Side-chain changes in a minibinder against a TlpA family reductase

The target was a TlpA family protein disulfide reductase from a Chloroflexota bacterium.

Target sequence: MSCAARRAASAAVTVLLLTACGAAASSHAAITSSSRPAVTGRTLEGKAVTLASWRGHPVVLVFWGAWCGPCRDEQPRLNAAYARWTAHGVAFLGVDMRDDLGAALTFQRQLHVPYASVADPDVTIAAGYDIPAAPALAFIDAQGRVGDRVLGSLGVMSDAAFDQELSGLLRGS

Starting minibinder sequence: MIKEKERKFTFEGKEYIVKVRIEGDIITFSYRLAGSDKPKNEFEILKKYAGKNFLSEKQLKRFKGELQRAFLKAAAELVKELK

Predicted structure:
């Protein structure tokens, strides 16, 4: 009752796919190809960067801008979080939302930001992650799947909650 | 020129005040317990990115926390009124 019928059906299905079933295949293919935002671009220093290079590692995306007062206020806590988690294989990548380059570089220097940021001059990266404002975090697992997004970043998220989120991502690696 | 507006909202029996402030190109969002001077949550956006879909229901579902969602719903109403 179980297995033998499936081998006979495959030949007929192949013929149907060549002649008539293009629409059904295209709707399924569209679902499987959607929604993982790429991060491709250059750091503020001009180095090429792509999020795909962090496959195998959880990633914290940090959405910020030099124009953003609360981003400046939280940066020391982000630096401490980086120090706690980088040895555990967690990557941090800033996303600098529509900034004057000089102001952005000054922000990084003054606050001793320990991780790189990709430039997002058109806010396309942030829009792809559904991030409407800064500061915000997006948590990405080792397989590149987008987990939680936290608008307000560490202003609404305790250090313990942040650490719990990353512990969870590492266990799911 | 500075535009700002406050509104009360209630969450789990407590009263909060949401504040939206527009100054130049920046919109600032915060809330506080009624009777407190200290905001609990503050974030900003460049005004040109606060379009029609800003803080839509679909966008809000992407964020954790029932209090934060209540705050953001109240903030979205204020943004419409200030525009």
């Amino acid at each position: 009752m179980s297995c033998a019928a499936r081998r006979a059906a495959s030949a007929a299905v192949t013929v149907l796919l060549l002649t008539a079933c293009g629409a059904a295949a295209s709707s399924h293919a569209a679902i499987t190809s959607s929604s993982r935002p790429a991060v491709t671009g250059r750091t503020l220093e001009g180095k090429a960067v792509t999020l795909a290079s962090w496959r195998g590692h959880p990633v914290v995306l940090v959405f910020w801008g030099a124009w953003c007062g609360p981003c400046r206020d939280e940066q020391p806590r982000l630096n401490a979080a980086y120090a706690r988690w980088t040895a555990h294989g967690v990557a941090f990548l800033g996303v600098d939302m529509r900034d004057d380059l000089g102001a952005a570089l000054t922000f990084q220097r003054q606050l001793h930001v320990p991780y790189a940021s990709v430039a997002d001059p058109d806010v396309t990266i942030a829009a792809g992650y559904d991030i409407p404002a800064a500061p915000a975090l997006a948590f990405i697992d080792a397989q590149g799947r987008v987990g939680d997004r936290v608008l307000g970043s560490l202003g609404v998220m305790s250090d313990a909650a942040f650490d719990q989120e990353l512990s969870g991502l590492l266990r799911g690696s | 020129m500075i535009k700002e507006k406050e509104r009360k909202f209630t969450f789990e029996g407590k009263e909060y005040i949401v504040k939206v402030r527009i100054e130049g190109d920046i919109i600032t969002f915060s809330y506080r317990l009624a009777g407190s001077d200290k905001p609990k949550n503050e974030f900003e956006i460049l005004k040109k990115y606060a379009g029609k879909n800003f803080l839509s229901e679909k966008q809000l579902k992407r964020f954790k926390g029932e209090l934060q969602r209540a705050f953001l719903k109240a903030a979205a109403e204020l943004v419409k009124e200030l525009k």

All structures and binding effects described here were computed, and none should be taken as a laboratory measurement.

The first design changed leucine 72 to isoleucine in the binder's second helix, where the leucine lay against the target's Leu151. Predicted affinity was about the same, and the starting design remained the running best. Isoleucine kept the contact, suggesting that either shape of hydrophobic side chain could serve here.

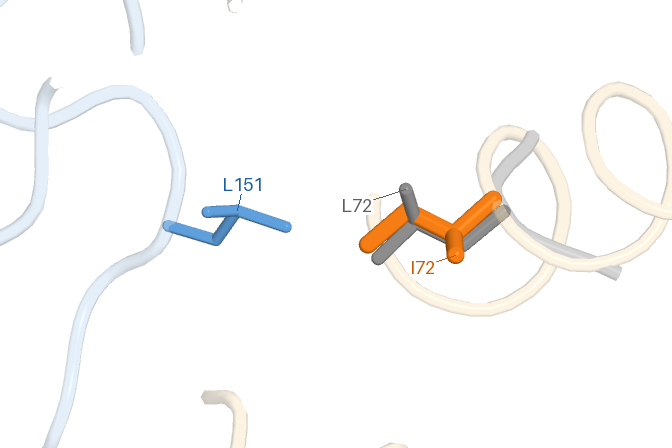
Leucine 72 to isoleucine beside the target's Leu151, with the old side chain in gray, the new one in orange and the target in blue. Only one of the repeated predictions is pictured each time, with dashes for its possible hydrogen bonds; the text goes by what most predictions agree on, which may be fewer bonds.

The second design combined glutamate 44 to lysine with arginine 62 to valine. Glu44, on the binder's fourth strand, touched the target's Pro70, hydrogen bonded to the backbone of Gly69 and made a backbone-to-backbone hydrogen bond with Ala134. Arg62, in the binder's first helix, formed a salt bridge with the target's Asp130 and lay against the similarly charged Arg149. The pair ranked lower and was dropped. The complex could not be modelled with confidence, so the new contacts were unknown, and neither change could be singled out.

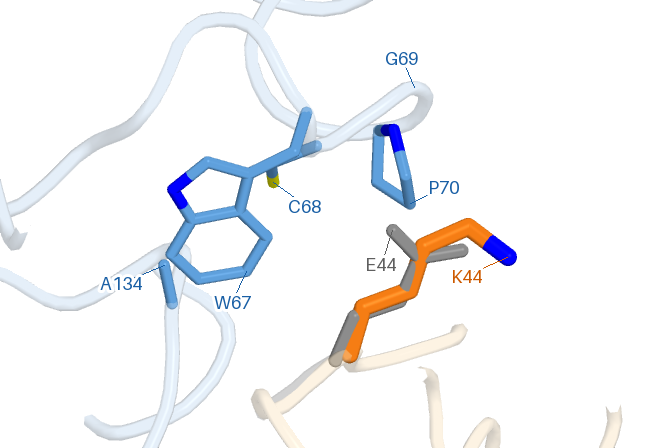
Glutamate 44 to lysine, with the target's Trp67, Gly69, Pro70 and Ala134.

Next came glutamate 42 to alanine, at a fourth-strand residue that rested on the target's Pro70. The change was predicted to be harmless but brought no gain, and was not kept. Alanine only grazed the target's Pro70 and Pro135, so the glutamate's length and charge probably contributed little.

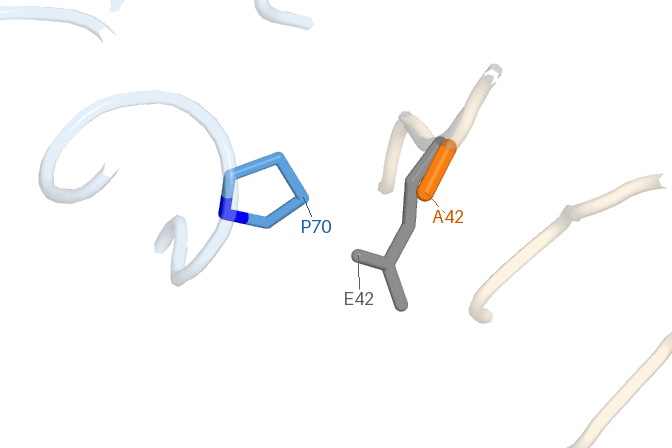
Glutamate 42 to alanine near the target's Pro70, with the old binder overlaid on the new pose.

The fourth design changed glutamine 59 to isoleucine in the first helix, where the glutamine contacted the target's Pro132. Predicted affinity was higher, and this became the running best. Isoleucine touched both Pro132 and Asp130 of the target, while the binder's Asn41 gained a hydrogen bond to the backbone of the target's Leu151. A compact hydrocarbon side chain probably suited the nonpolar proline ring better than a flexible amide did.

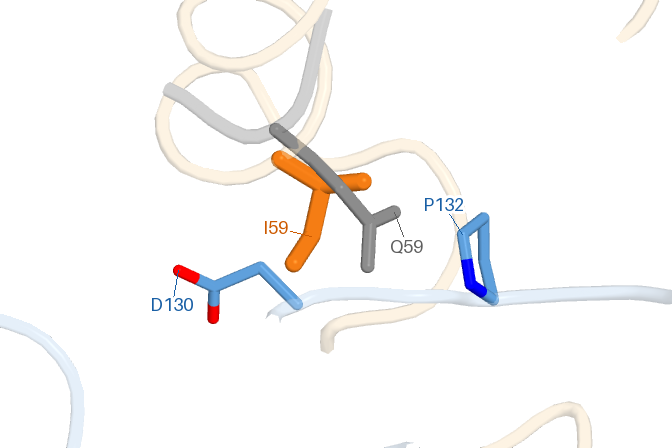
Glutamine 59 to isoleucine, with the target's Asp130 and Pro132.

On that background, the fifth design changed tyrosine 49 to aspartate. This loop tyrosine lay against the target's Arg98 and Val123 and hydrogen bonded to the arginine. The predicted effect was strongly positive, making this the new running best. Aspartate formed a salt bridge with Arg98, and the binder's Lys48 and Lys64 gained contacts with the target's Arg98 and Asp148, respectively. Charge pairing was the likely reason, and the acid may also have eased repulsion between the binder's Lys48 and that arginine.

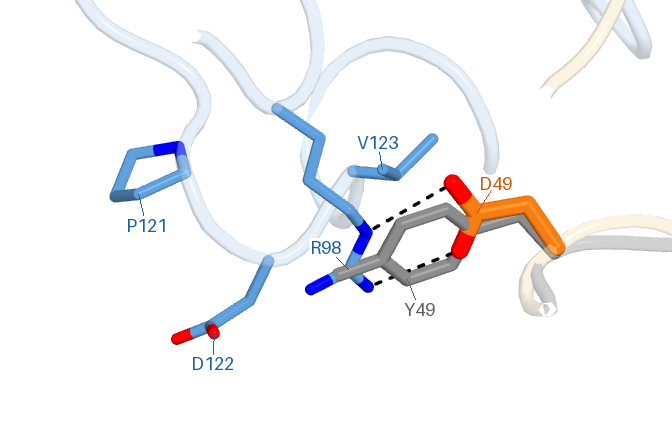
Tyrosine 49 to aspartate, with the target's Arg98, Asp122 and Val123.

The sixth design paired phenylalanine 54 to asparagine with phenylalanine 63 to lysine, both in loops. Each ring touched the target's Pro132, and the binder's Phe63 also reached the target's Arg149, Val150 and Leu151. This design ranked far lower and was discarded. Neither new residue held a lasting contact, and the binder shifted, parting its Ile59 and Arg62 from the target's Asp130. Polar side chains probably could not cover this largely hydrophobic patch, though each change's share was unknown.

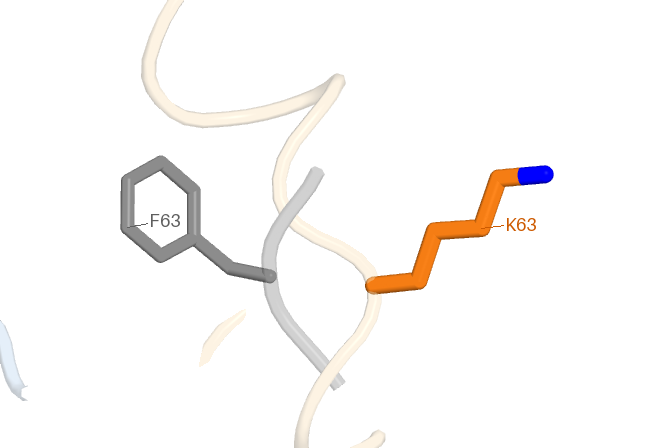
Phenylalanine 63 to lysine, with the old binder overlaid on the new pose and no target residue near enough to draw.

Two fourth-strand changes followed, lysine 40 to isoleucine and isoleucine 45 to valine. The lysine just brushed the target's Gly155 and Val156, and the binder's Ile45 sat on the target's Ala133. The combination was computed to be favorable, and both changes entered the running best. The contacts stayed essentially the same and did not explain the gain. Isoleucine and valine both suit strands, but neither change could be credited alone.

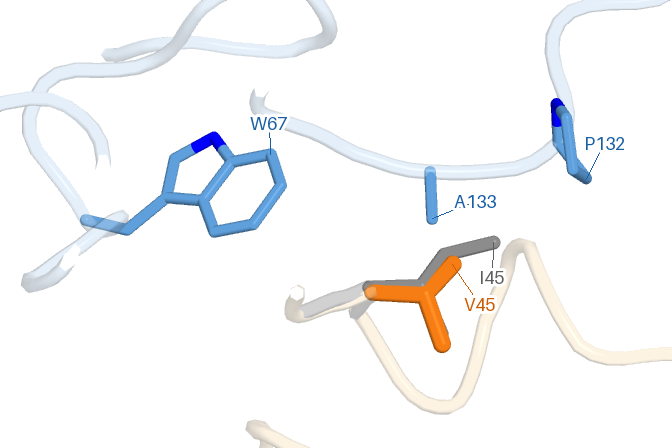
Isoleucine 45 to valine, with the target's Trp67, Pro132 and Ala133.

The eighth design took isoleucine 40 to lysine and aspartate 49 to phenylalanine. The binder's Ile40 only skimmed the target's Gly155 and Val156, while its Asp49 touched the target's Val123 and made the salt bridge with Arg98. Predicted affinity was lower, so the running best stood. Lysine grazed Val156, and phenylalanine lay against the target's Arg98, Asp122 and Val123 without any charge pairing. Losing the salt bridge was a plausible cause, consistent with the earlier advantage of aspartate over tyrosine, although the restored lysine may have contributed.

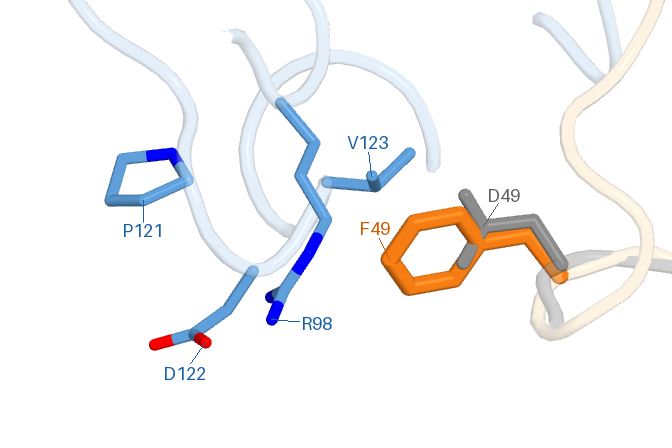
Aspartate 49 to phenylalanine, with the target's Arg98, Asp122 and Val123.

The ninth design changed phenylalanine 54 to methionine, replacing a ring that rested on the target's Pro132. The predicted effect was neutral, and phenylalanine stayed. Methionine still reached the proline, although the binder's neighboring Leu55 lost touch with it. A nonpolar side chain seemed sufficient here, aromatic or not.

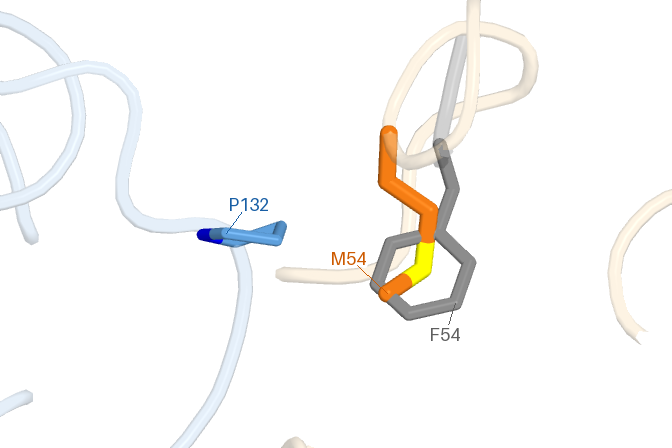
Phenylalanine 54 to methionine beside the target's Pro132.

Isoleucine 59 to tyrosine came next, at the helix position touching the target's Asp130 and Pro132. It was predicted to be very harmful and was rejected. Tyrosine kept both contacts and added a hydrogen bond to the Asp130 backbone, and the binder's Val45 reached Pro132. However, the binder's Ile26 left the target's Trp67, its Leu55 left Pro132, and its Lys58 lost a salt bridge with Asp130. The large ring probably disturbed the surrounding fit, costing more than a new hydrogen bond could repay.

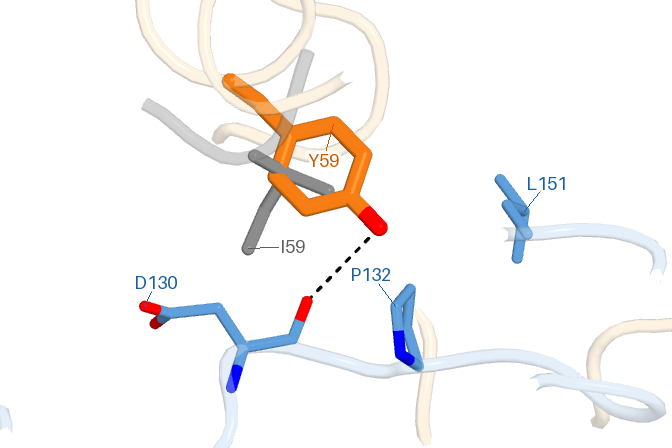
Isoleucine 59 to tyrosine, with the target's Asp130, Pro132 and Leu151.

The eleventh design changed phenylalanine 63 to isoleucine. In the running best, this ring spanned the target's Ile131, Pro132, Arg149, Val150 and Leu151. The design ranked about level and was not adopted. Isoleucine touched only Leu151, and the binder's Lys64 lost its salt bridge with the target's Asp148. Meanwhile, the backbones of the binder's Arg62 and Lys64 formed hydrogen bonds with the backbone of the target's Arg149, which may have made up for those losses.

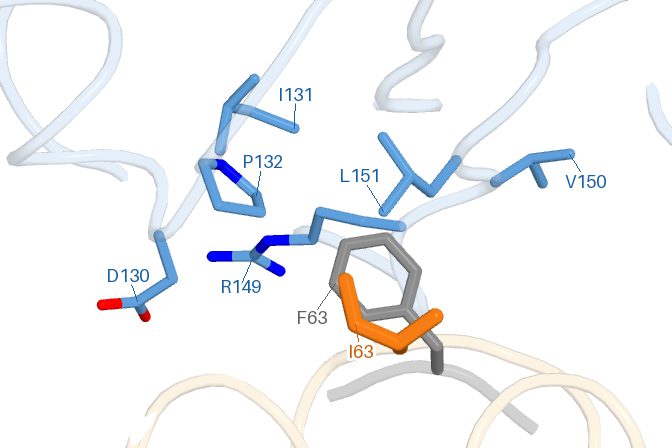
Phenylalanine 63 to isoleucine, with the target's Ile131, Pro132 and Arg149 to Leu151.

The twelfth design changed glutamate 44 to leucine, at the strand residue that touched the target's Pro70 and hydrogen bonded to the backbones of Gly69 and Ala134. This was computed to be unfavorable, and glutamate stayed. Leucine contacted the target's Trp67 and Pro70 and kept the Ala134 backbone bond, but lost the bond to Gly69. The binder's Ile26, Glu42 and Leu55 also lost contacts, while its Lys52 moved against the target's Val123 and Pro132 and near the positive Arg98. The glutamate probably served as a hydrogen bond acceptor, a role that neither leucine nor the earlier lysine could fill.

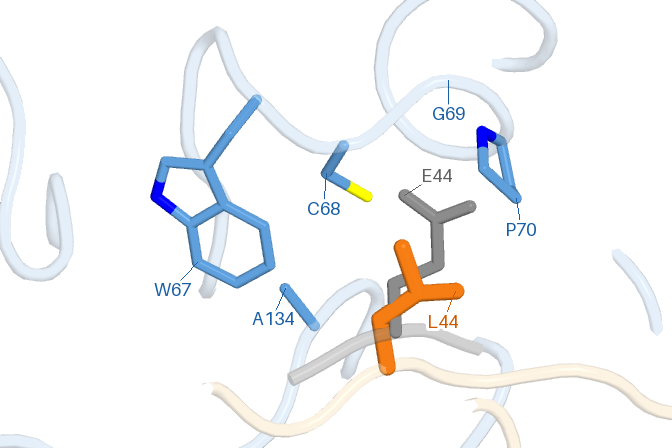
Glutamate 44 to leucine, with the target's Trp67, Gly69, Pro70 and Ala134.

Arginine 62 to asparagine then replaced the residue that bridged to the target's Asp130 and lay against its Arg149. Predicted affinity was essentially unchanged, and the running best stood. Asparagine hydrogen bonded to Asp130 and still touched Arg149. Giving up the salt bridge may have been balanced by relief from having two positive charges close together.

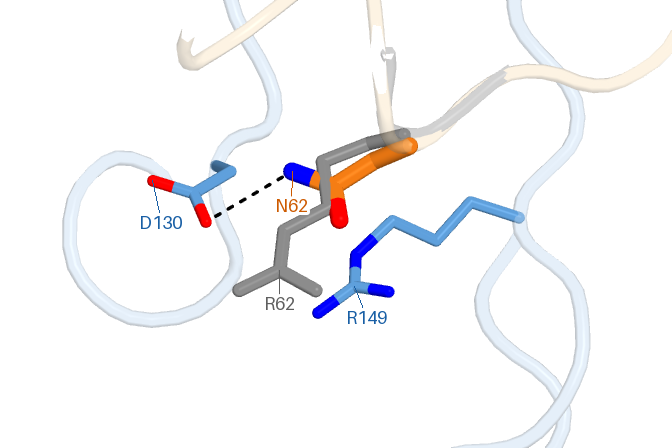
Arginine 62 to asparagine, with the target's Asp130 and Arg149.

The fourteenth design combined asparagine 41 to glutamine with leucine 46 to phenylalanine, both on the fourth strand. The asparagine hydrogen bonded to the target's Leu151 backbone and touched Gly152 and Val156, while the binder's Leu46 lay on the target's Trp67 and Arg98. The pair ranked about the same and was not carried forward. Glutamine kept the hydrogen bond and the Val156 contact, and phenylalanine kept both of leucine's partners. Preserving each residue's chemistry probably mattered more than the added size.

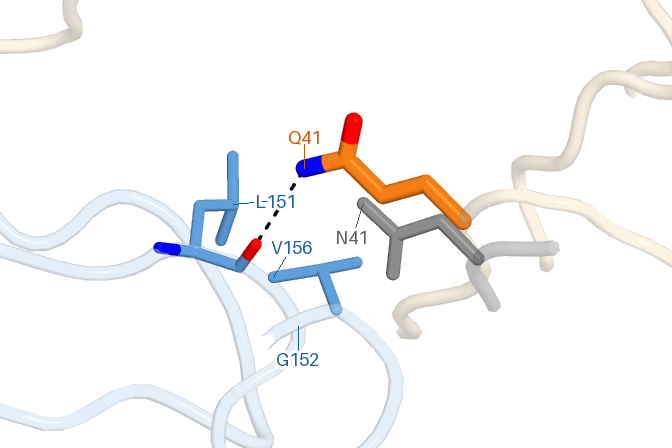
Asparagine 41 to glutamine, with the target's Leu151, Gly152 and Val156.

The fifteenth design joined phenylalanine 43 to tyrosine with phenylalanine 63 to lysine. The binder's Phe43, on the fourth strand, rested on the target's Ala133 and Leu151, and its Phe63 covered the patch around the target's Pro132 and Leu151. Predicted affinity was much lower, and both changes were dropped. Tyrosine kept the old ring's contacts, but lysine found no stable partner, the binder shifted, and its Arg62 lost the salt bridge to the target's Asp130. The resemblance to the sixth design pointed to the lysine, although it was never tried alone.

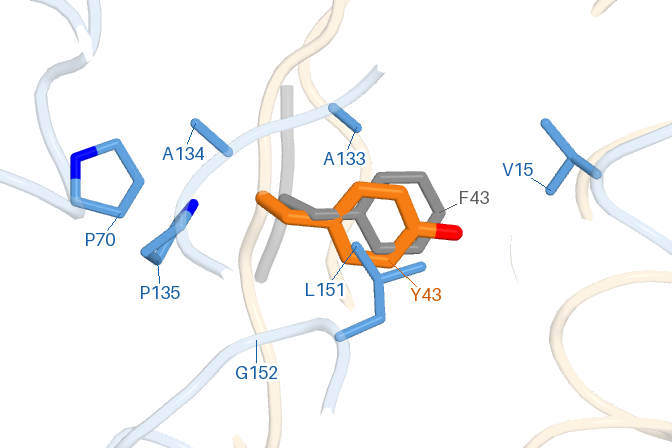
Phenylalanine 43 to tyrosine, with the target's Ala133, Pro135 and Leu151 and the old binder overlaid on the new pose.

The sixteenth design made isoleucine 22 to leucine in the second strand and phenylalanine 71 to tyrosine in the second helix. Neither original residue was in regular contact with the target. The predicted effect was neutral, and neither change was kept. The replacements also stayed clear of the target, which probably explained why these conservative swaps mattered so little.

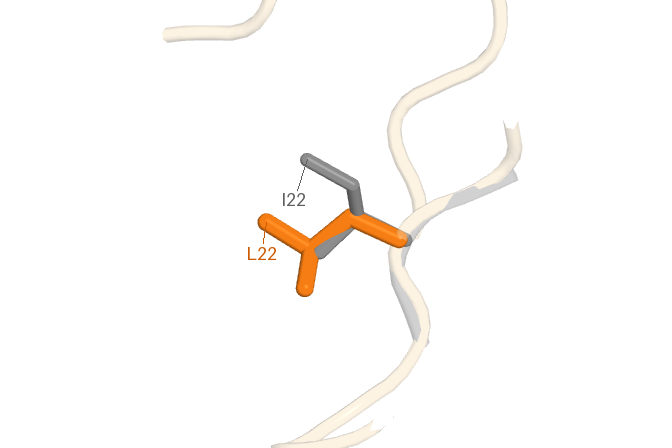
Isoleucine 22 to leucine, with no target residue near enough to draw.

The seventeenth design paired aspartate 49 to phenylalanine with phenylalanine 63 to leucine. The aspartate touched the target's Val123 and bridged to Arg98, while the binder's Phe63 spanned the target's Ile131, Pro132 and Arg149 to Leu151. The predicted effect was strongly negative, and the running best stood. The new phenylalanine touched Arg98 and Val123 without a salt bridge, leucine reached only Leu151, and the binder's Leu55 left Pro132. Unlike isoleucine earlier, leucine brought no new backbone hydrogen bonds. The lost charge pair and thinner packing may both have contributed.

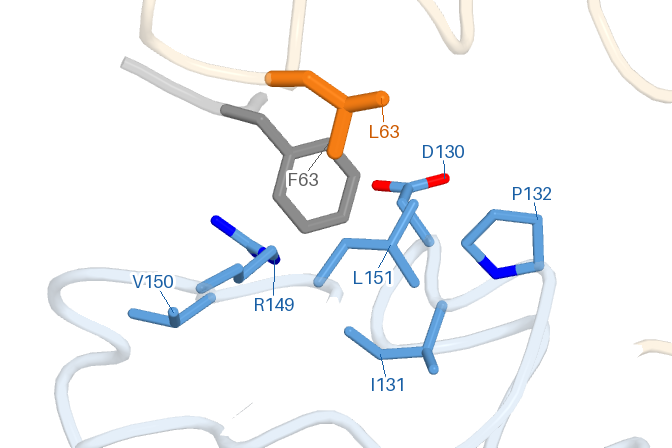
Phenylalanine 63 to leucine, with the target's Ile131, Pro132 and Arg149 to Leu151.

The best overall was the seventh design, which carried lysine 40 to isoleucine, isoleucine 45 to valine, tyrosine 49 to aspartate and glutamine 59 to isoleucine. Its predicted affinity was far higher than that of the starting design, and its interface was modelled with confidence.

Final minibinder sequence: MIKEKERKFTFEGKEYIVKVRIEGDIITFSYRLAGSDKPINEFEVLKKDAGKNFLSEKILKRFKGELQRAFLKAAAELVKELK

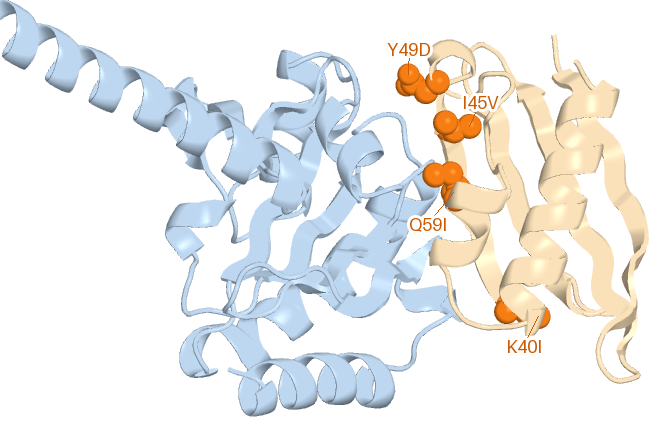
The final complex, with the target in pale blue, the binder in pale orange and side chains that differ from the start as orange spheres.

For this target, the predictions favored a hydrophobic center with well-placed polar partners around it. Nonpolar residues at binder positions 43, 45, 54, 59, 63 and 72 covered the target's Pro132, Ala133 and Leu151, and those at 26 and 46 met its Trp67. Binder position 59 did best with a compact isoleucine, while 54 tolerated methionine and 63 tolerated isoleucine. Isoleucine at 40 and valine at 45 were favored as a pair. Among polar residues, the predictions favored aspartate at binder position 49 facing the target's Arg98, and glutamate at 44 facing the Gly69 backbone. An amide at binder position 41 reached the target's Leu151 backbone, and either arginine or asparagine at 62 served its Asp130. The predictions argued against an aromatic ring in place of the binder's Asp49, a bulky tyrosine at 59, loss of the acceptor at 44 and, on the evidence of paired changes, lysine at 63.